Researcher: What is the target?

Modeller: A nucleotidyltransferase domain-containing protein from Actinomycetes, possibly shown here as a single domain. Enzymes of this family transfer nucleotide groups onto other molecules.

Target sequence: MTIKHVDQARRLARDRFPDALAVVLAGSTATGRATARSDLDIAALVEDGGETGRETIRFEDRVVELFVHTRAGLVELFAADVAARRAVLQSMYATGLVLVDTNGEAGRARALAEADLRKRTPVPV

Researcher: And the binder?

Modeller: A nanobody, numbered sequentially along the chain.

Starting binder sequence: QVQLVETGGGLVQAGGSLRLSCVASGGISEILAMGWFRQAPGKERDFVAGILWSSGVTYYQDSVKGRFTISRDNAKNTVYLQMNSLKPEDTAVYYCKAVAILEGSGDKPSKVWGRGTLVTVSS

Folding the sequences together gives this model.
Amino acid sequence: MTIKHVDQARRLARDRFPDALAVVLAGSTATGRATARSDLDIAALVEDGGETGRETIRFEDRVVELFVHTRAGLVELFAADVAARRAVLQSMYATGLVLVDTNGEAGRARALAEADLRKRTPVPV
Amino acid sequence: QVQLVETGGGLVQAGGSLRLSCVASGGISEILAMGWFRQAPGKERDFVAGILWSSGVTYYQDSVKGRFTISRDNAKNTVYLQMNSLKPEDTAVYYCKAVAILEGSGDKPSKVWGRGTLVTVSS
Repeated sequence: MTIKHVDQARRLARDRFPDALAVVLAGSTATGRATARSDLDIAALVEDGGETGRETIRFEDRVVELFVHTRAGLVELFAADVAARRAVLQSMYATGLVLVDTNGEAGRARALAEADLRKRTPVPV
Repeated sequence: QVQLVETGGGLVQAGGSLRLSCVASGGISEILAMGWFRQAPGKERDFVAGILWSSGVTYYQDSVKGRFTISRDNAKNTVYLQMNSLKPEDTAVYYCKAVAILEGSGDKPSKVWGRGTLVTVSS
């Protein structure tokens, strides 16, 4: 990730997610083929009752992939990713650059992701 | 066929403690996560706490952190919620939820709810 990408992501976080509990900017290694066509990959943790979903937007001539979820969604999406043999959201929180951290929420989301990734060893062949 | 049954609800004075249990049974190939939600009258069902089944990692709503503890017993397919320092605003129907792969589902996770247990905290 470049300094220009980080600056753009911080502006996006302020513009689109002023009230988010956490916002992280992920590298392409964390998201892989799931976001192969985007320049910036953003995970945002919002309060319960907030708008959630996955969407693609344009911001400052960049293609941005947004992953927006609640606390309940964080647990459920992590669980569902294991069933699909994926770890996209876990990798985003574990390795991403924290742009917004309200009351330590980003740290807690990262800790959950890191612990889940560490303990979810693939079955040996 | 899949069934989540909550127990342990009841009436307790403010400052008191209560322990909820939820047993998952029937056609389950694998539990992926379990958690607790609560619904006060006229309100939406809110997340309280969750546990990822294999890793044992826990996650809490801020309003209950430090007061509530989620835990599990893998052998019994049971999740627990220890609720300490209870406040009147904790009064709600508490629902257990599971994310599980059911027999015959082809590895697609299903979300299953319990019927709920009432917790009333009096002042």

Researcher: Where does it sit, and how far can the answers be trusted?

Modeller: It sits mainly on target helices. Alanines, Leu74, Val75, Phe78 and Leu112 offer greasy surface, and around them lie the charged Arg71, Glu76, Glu105, Arg108, Asp116 and Lys119. On the binder, Tyr59 packs among several of these and hydrogen-bonds to Glu105, Asp62 forms a salt bridge with Arg108, and Lys97 and Lys111 each form one with Glu76. Every structure and every verdict here is computed; no binding has been measured.

Researcher: The first trial is S55Q, in CDR2. Ser55 packs against the target's Lys119 and hydrogen-bonds to it through its backbone. Could you say whether this is a favourable change for binding the target?

Modeller: No, it is predicted to be unfavourable, so Ser55 stays. The model gives no reliable placement for Gln55. Perhaps the longer side chain is hard to fit where a small serine sat.

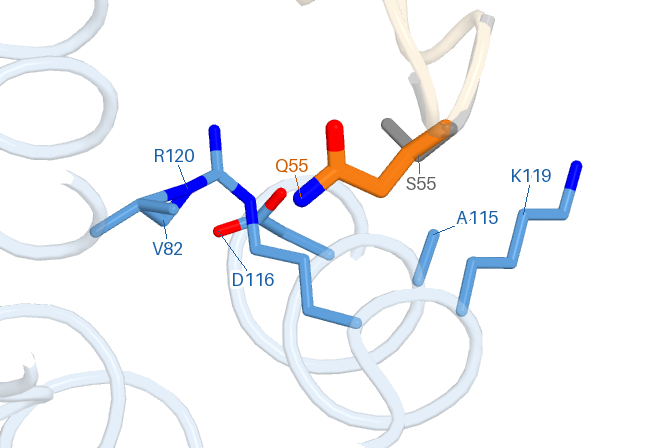
S55Q laid onto the earlier design's pose, with the old side chain in gray, the new one in orange and target residues, including Asp116 and Lys119, in blue. The close-ups each come from a single predicted structure, whose polar contacts are dashed; the text goes by what most predictions agree on, which may be fewer bonds.

Researcher: Next is T58A, also in CDR2. Thr58 only grazes the target's Leu112. Hypothetically, would this make the binder worse at binding the target or better?

Modeller: Better, by prediction, and Ala58 is carried forward. The alanine still only grazes Leu112, and Pro109 of the binder loses its packing on the target's Ala80. Those contacts don't account for the gain.

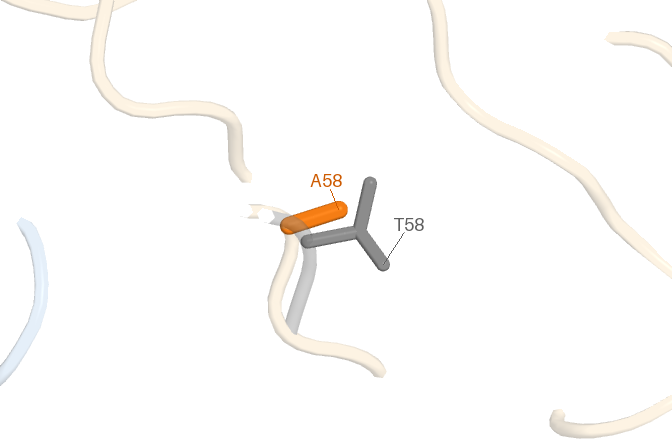
T58A in close-up, with no target residue near enough to be drawn.

Researcher: Then K97N, in CDR3. Lys97 forms a salt bridge with the target's Glu76. Does the replacement strengthen or weaken the complex?

Modeller: It is predicted to weaken it, so Lys97 stays. Asn97 keeps no lasting contact with the target, although the binder's Phe47 gains packing on Val75. The likely reason is charge: asparagine is neutral and cannot form a salt bridge with Glu76.

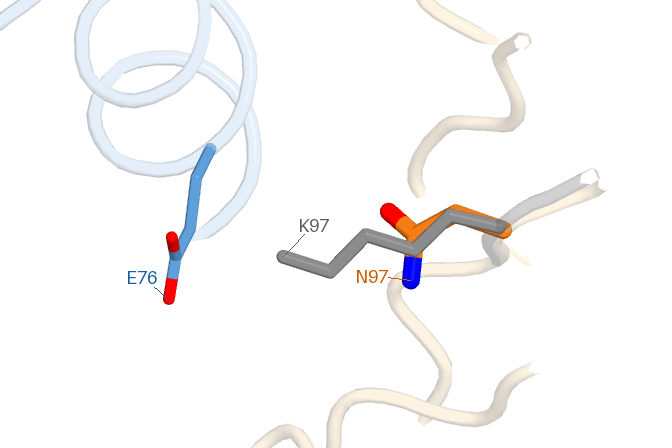
K97N in close-up, with the target's Glu76.

Researcher: Back to position 58, now alanine and still only brushing Leu112. Does A58E raise, lower or preserve binding to the target?

Modeller: It lowers it by a wide margin, according to the prediction, and Ala58 remains. Glu58 has no dependable modelled position. Glutamate is both larger and charged, and either property could be the problem.

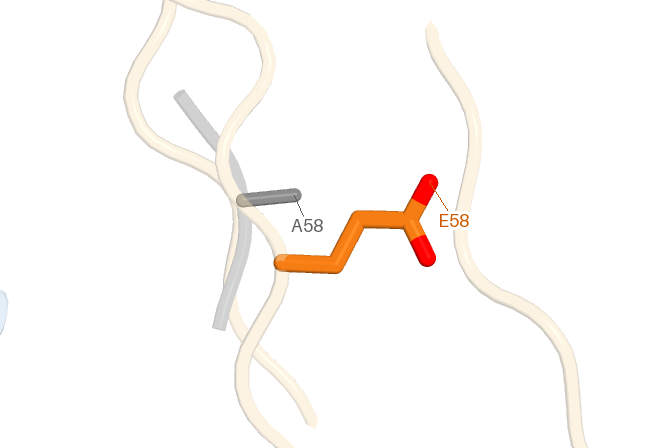
A58E in close-up, with no target residue near enough to be drawn.

Researcher: What about a greasy side chain there instead? Is A58I a favourable change?

Modeller: No, it is predicted to be strongly unfavourable, and the best design so far is unchanged. Ile58 cannot be placed with confidence either. As isoleucine has no charge, size looks like the more likely common difficulty.

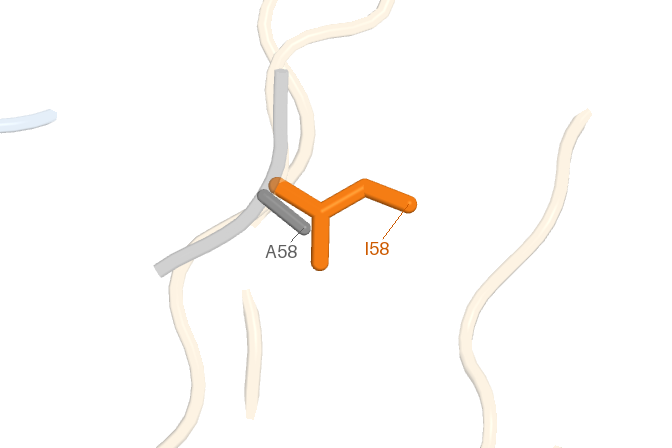
A58I in close-up, with no target residue near enough to be drawn.

Researcher: The next trial joins two replacements, S54H/V99F. Ser54, in CDR2, lightly touches the target's Lys119, and Val99, in CDR3, packs against Glu76. Would the pair make this binder better or worse?

Modeller: Better, the prediction says, and both are carried forward. Phe99 packs on Glu76, Ala79 and Ala80, while His54 just reaches Val82. Phe47 gains Val75, and Gln61 loses its packing on Arg71. The larger aromatic ring at 99 may cover more of the helix, but the trial cannot divide the credit between the two.

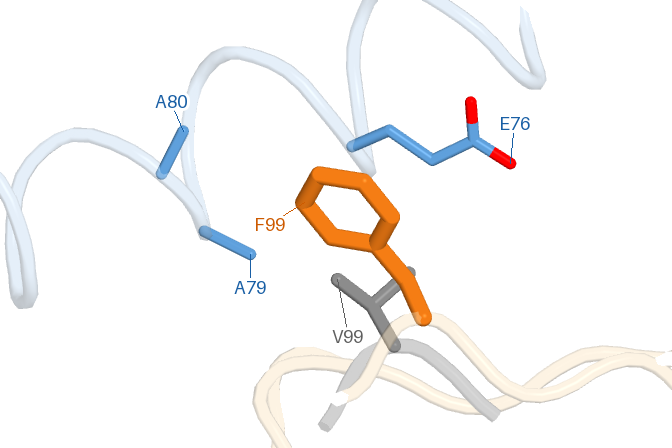
V99F in close-up, with the target's Glu76, Ala79 and Ala80.

Researcher: Now L52I, in CDR2. Leu52 packs on the target's Val75, Phe78, Ala79 and Asp116. Does this strengthen or weaken the complex?

Modeller: It is predicted to strengthen it, and Ile52 joins the best design so far. Ile52 keeps Phe78, Ala79 and Asp116 but gives up Val75. Elsewhere, Tyr59 gains Ala109 and Asp62 packs on Arg108, while Phe47, Phe99 and Lys111 each lose a packing contact. With gains and losses so mixed, the contacts leave the improvement unexplained.

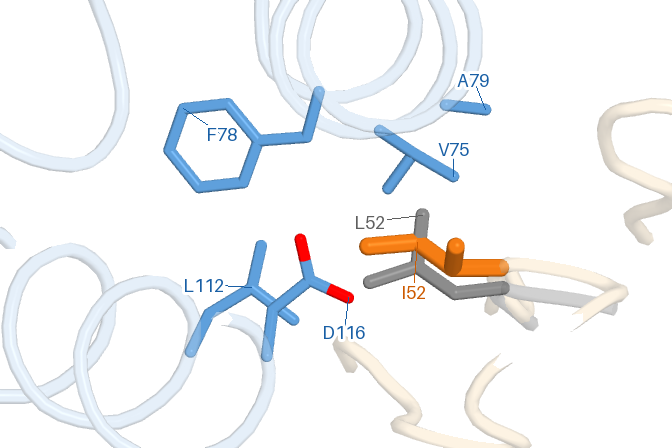
L52I in close-up, with target residues including Val75, Phe78, Ala79 and Asp116.

Researcher: Another pair, A33W/K97N. Ala33, in CDR1, lightly touches the target's Val75 and Ala79, and Lys97 holds its salt bridge with Glu76. Does the pair raise, lower or preserve binding?

Modeller: It is expected to lower it greatly, so neither is kept. Neither new side chain has a trustworthy modelled position. Losing the positive charge at 97 probably hurts, as it seemed to when tried alone, and the much bulkier tryptophan may add to the harm.

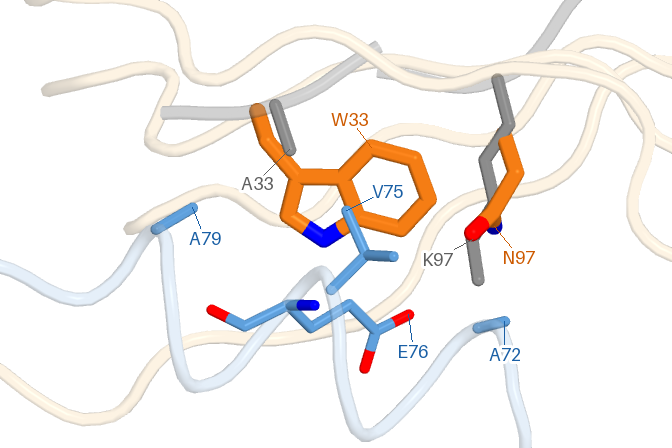
A33W/K97N in close-up, with the target's Ala72, Val75, Glu76 and Ala79.

Researcher: If an aromatic sits at 99, why not a bigger one? Phe99 now packs on the target's Glu76. Is F99W favourable?

Modeller: No, the prediction is strongly unfavourable, and Phe99 stays. Trp99 packs on Glu76 and also hydrogen-bonds to it, yet Lys97 loses its salt bridge with that same residue. The bulkier tryptophan may be disturbing the charge pairing.

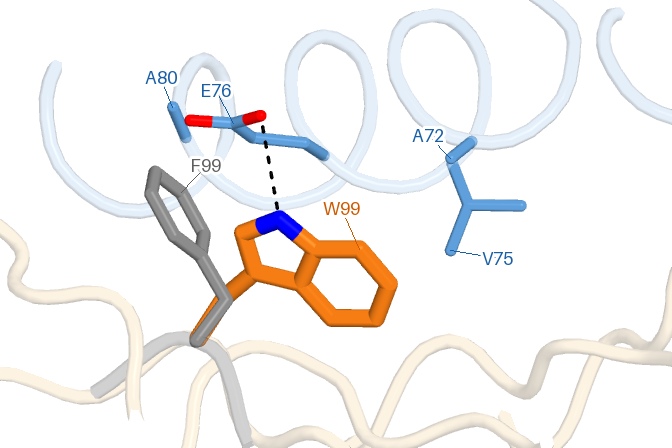
F99W in close-up, with target residues including Glu76 and Ala80.

Researcher: And A58T, which puts the original threonine back beside Leu112, now among the newer replacements. Better or worse?

Modeller: Far worse, by prediction, so Ala58 stays. Thr58 still only skims Leu112, but Ser55 loses a hydrogen bond to Asp116 and Tyr59 loses its packing on Leu74. Even this modest increase in size may unsettle the neighbouring contacts.

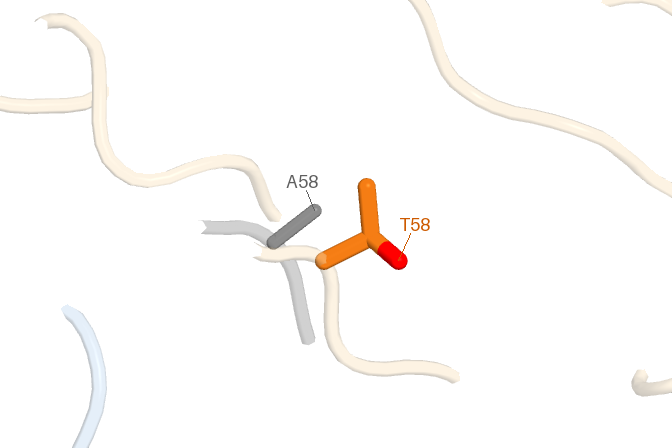
A58T in close-up, with no target residue near enough to be drawn.

Researcher: Next, Y59F/F99K. Tyr59, in CDR2, packs on the target's Arg71, Leu74, Val75, Arg108, Ala109 and Leu112 and hydrogen-bonds to Glu105. Phe99 packs on Glu76. Does the pair strengthen or weaken the complex?

Modeller: It is predicted to weaken it severely, and both originals remain. Neither new residue is placed with confidence. Phenylalanine lacks the hydroxyl that tyrosine can use for hydrogen bonding, and lysine lacks an aromatic ring, but the trial cannot say which loss matters more.

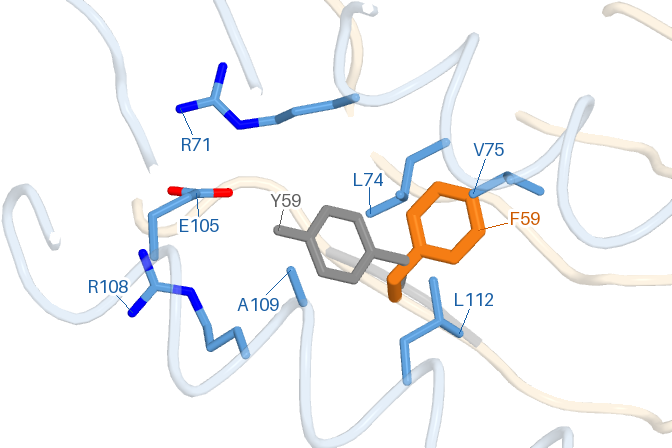
Y59F laid onto the earlier design's pose, with target residues including Arg71, Glu105, Arg108 and Leu112.

Researcher: Then H54V/F99Y. His54 barely reaches the target's Val82, and Phe99 packs on Glu76. Is binding raised, lowered or preserved?

Modeller: Lowered, the prediction says, so His54 and Phe99 stay. Val54 has no lasting contact, while Tyr99 still packs on Glu76. Valine's smaller, nonpolar side chain may reach less well, though the effect of each replacement remains unseparated.

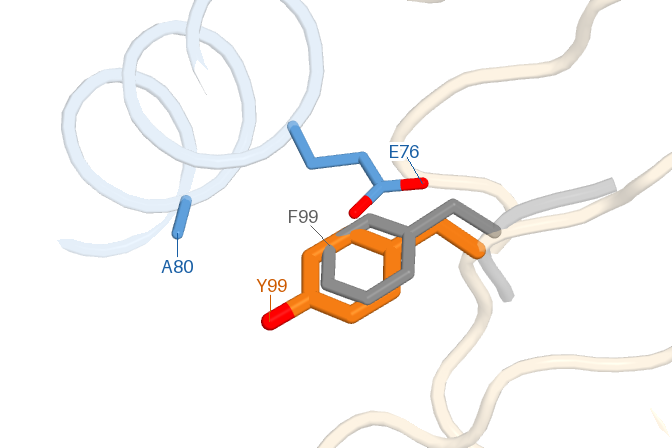
F99Y in close-up, with the target's Glu76 and Ala80.

Researcher: In CDR1, Leu32 lightly touches the target's Ala79, Ala80 and Ala83. Is L32F a favourable change?

Modeller: No, it is predicted to be unfavourable, and Leu32 stays. Phe32 actually packs on Ala80 and Ala83, His54 gains Val82, and Ser55 gains a backbone hydrogen bond to Lys119. The contacts therefore don't explain the result.

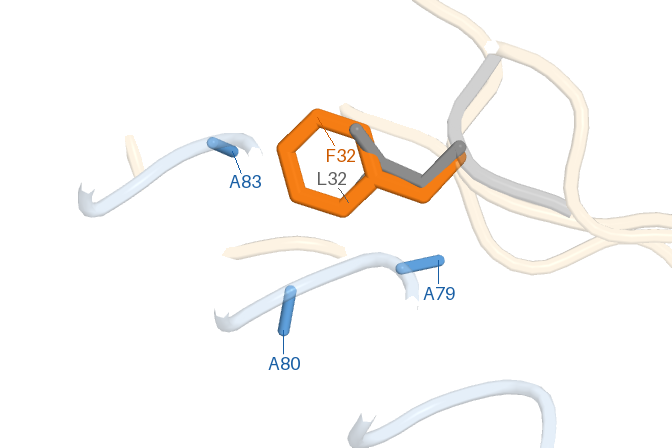
L32F in close-up, with the target's Ala79, Ala80 and Ala83.

Researcher: V57L, in CDR2, comes next. Val57 packs on the target's Leu112, Ala115 and Lys119. Better or worse?

Modeller: Better, by prediction, and Leu57 is carried forward. It packs on Ala115, Asp116 and Lys119, having given up Leu112. Ala33 now packs on Glu76, though Ile52 loses its packing on Asp116 and Ser55 its hydrogen bond there. The slightly larger greasy side chain may suit this patch.

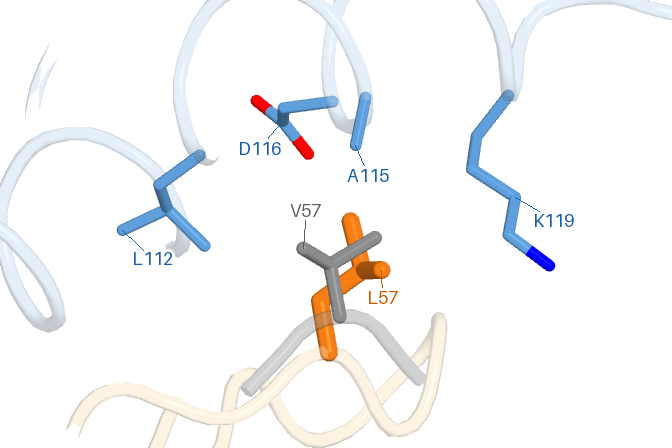
V57L in close-up, with the target's Leu112, Ala115, Asp116 and Lys119.

Researcher: And A33L, with Ala33 now packing on the target's Glu76? Does it strengthen or weaken the complex?

Modeller: It is predicted to weaken it badly, so Ala33 stays. Leu33 has no reliable modelled position. The added bulk is the likely difficulty.

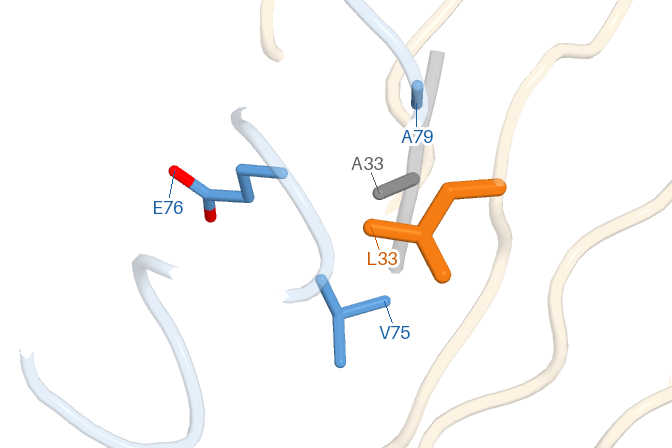
A33L in close-up, with the target's Val75, Glu76 and Ala79.

Researcher: So which design ends up best?

Modeller: The one carrying L52I, S54H, V57L, T58A and V99F, predicted to bind far better than the start.

Final binder sequence: QVQLVETGGGLVQAGGSLRLSCVASGGISEILAMGWFRQAPGKERDFVAGIIWHSGLAYYQDSVKGRFTISRDNAKNTVYLQMNSLKPEDTAVYYCKAFAILEGSGDKPSKVWGRGTLVTVSS

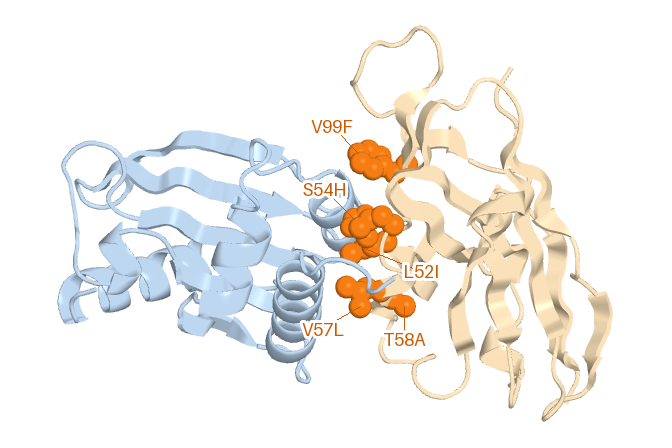
The whole final complex, with the target in pale blue, the binder in pale orange and the changed side chains as orange spheres.

Researcher: What does this target want from a binder?

Modeller: The predictions favor a positive charge at 97 to pair with Glu76, since asparagine there does worse even alone. They favor small residues at 33, 55 and 58. At 58, alanine does better than threonine, isoleucine or glutamate. At 99, phenylalanine looks best, with tryptophan clearly poorer; the cases against tyrosine and lysine are less certain, because each came with a second replacement. The same doubt covers histidine at 54 and the loss of tyrosine's hydroxyl at 59, though Tyr59's wide packing and its hydrogen bond to Glu105 argue for keeping it. Greasy, medium-sized side chains suit 32, 52 and 57: leucine, isoleucine and leucine in turn. Asp62 was never varied, but its salt bridge with Arg108 is worth preserving. What to avoid is extra bulk at 33, 55 or 58, and anything that costs Lys97 its partner.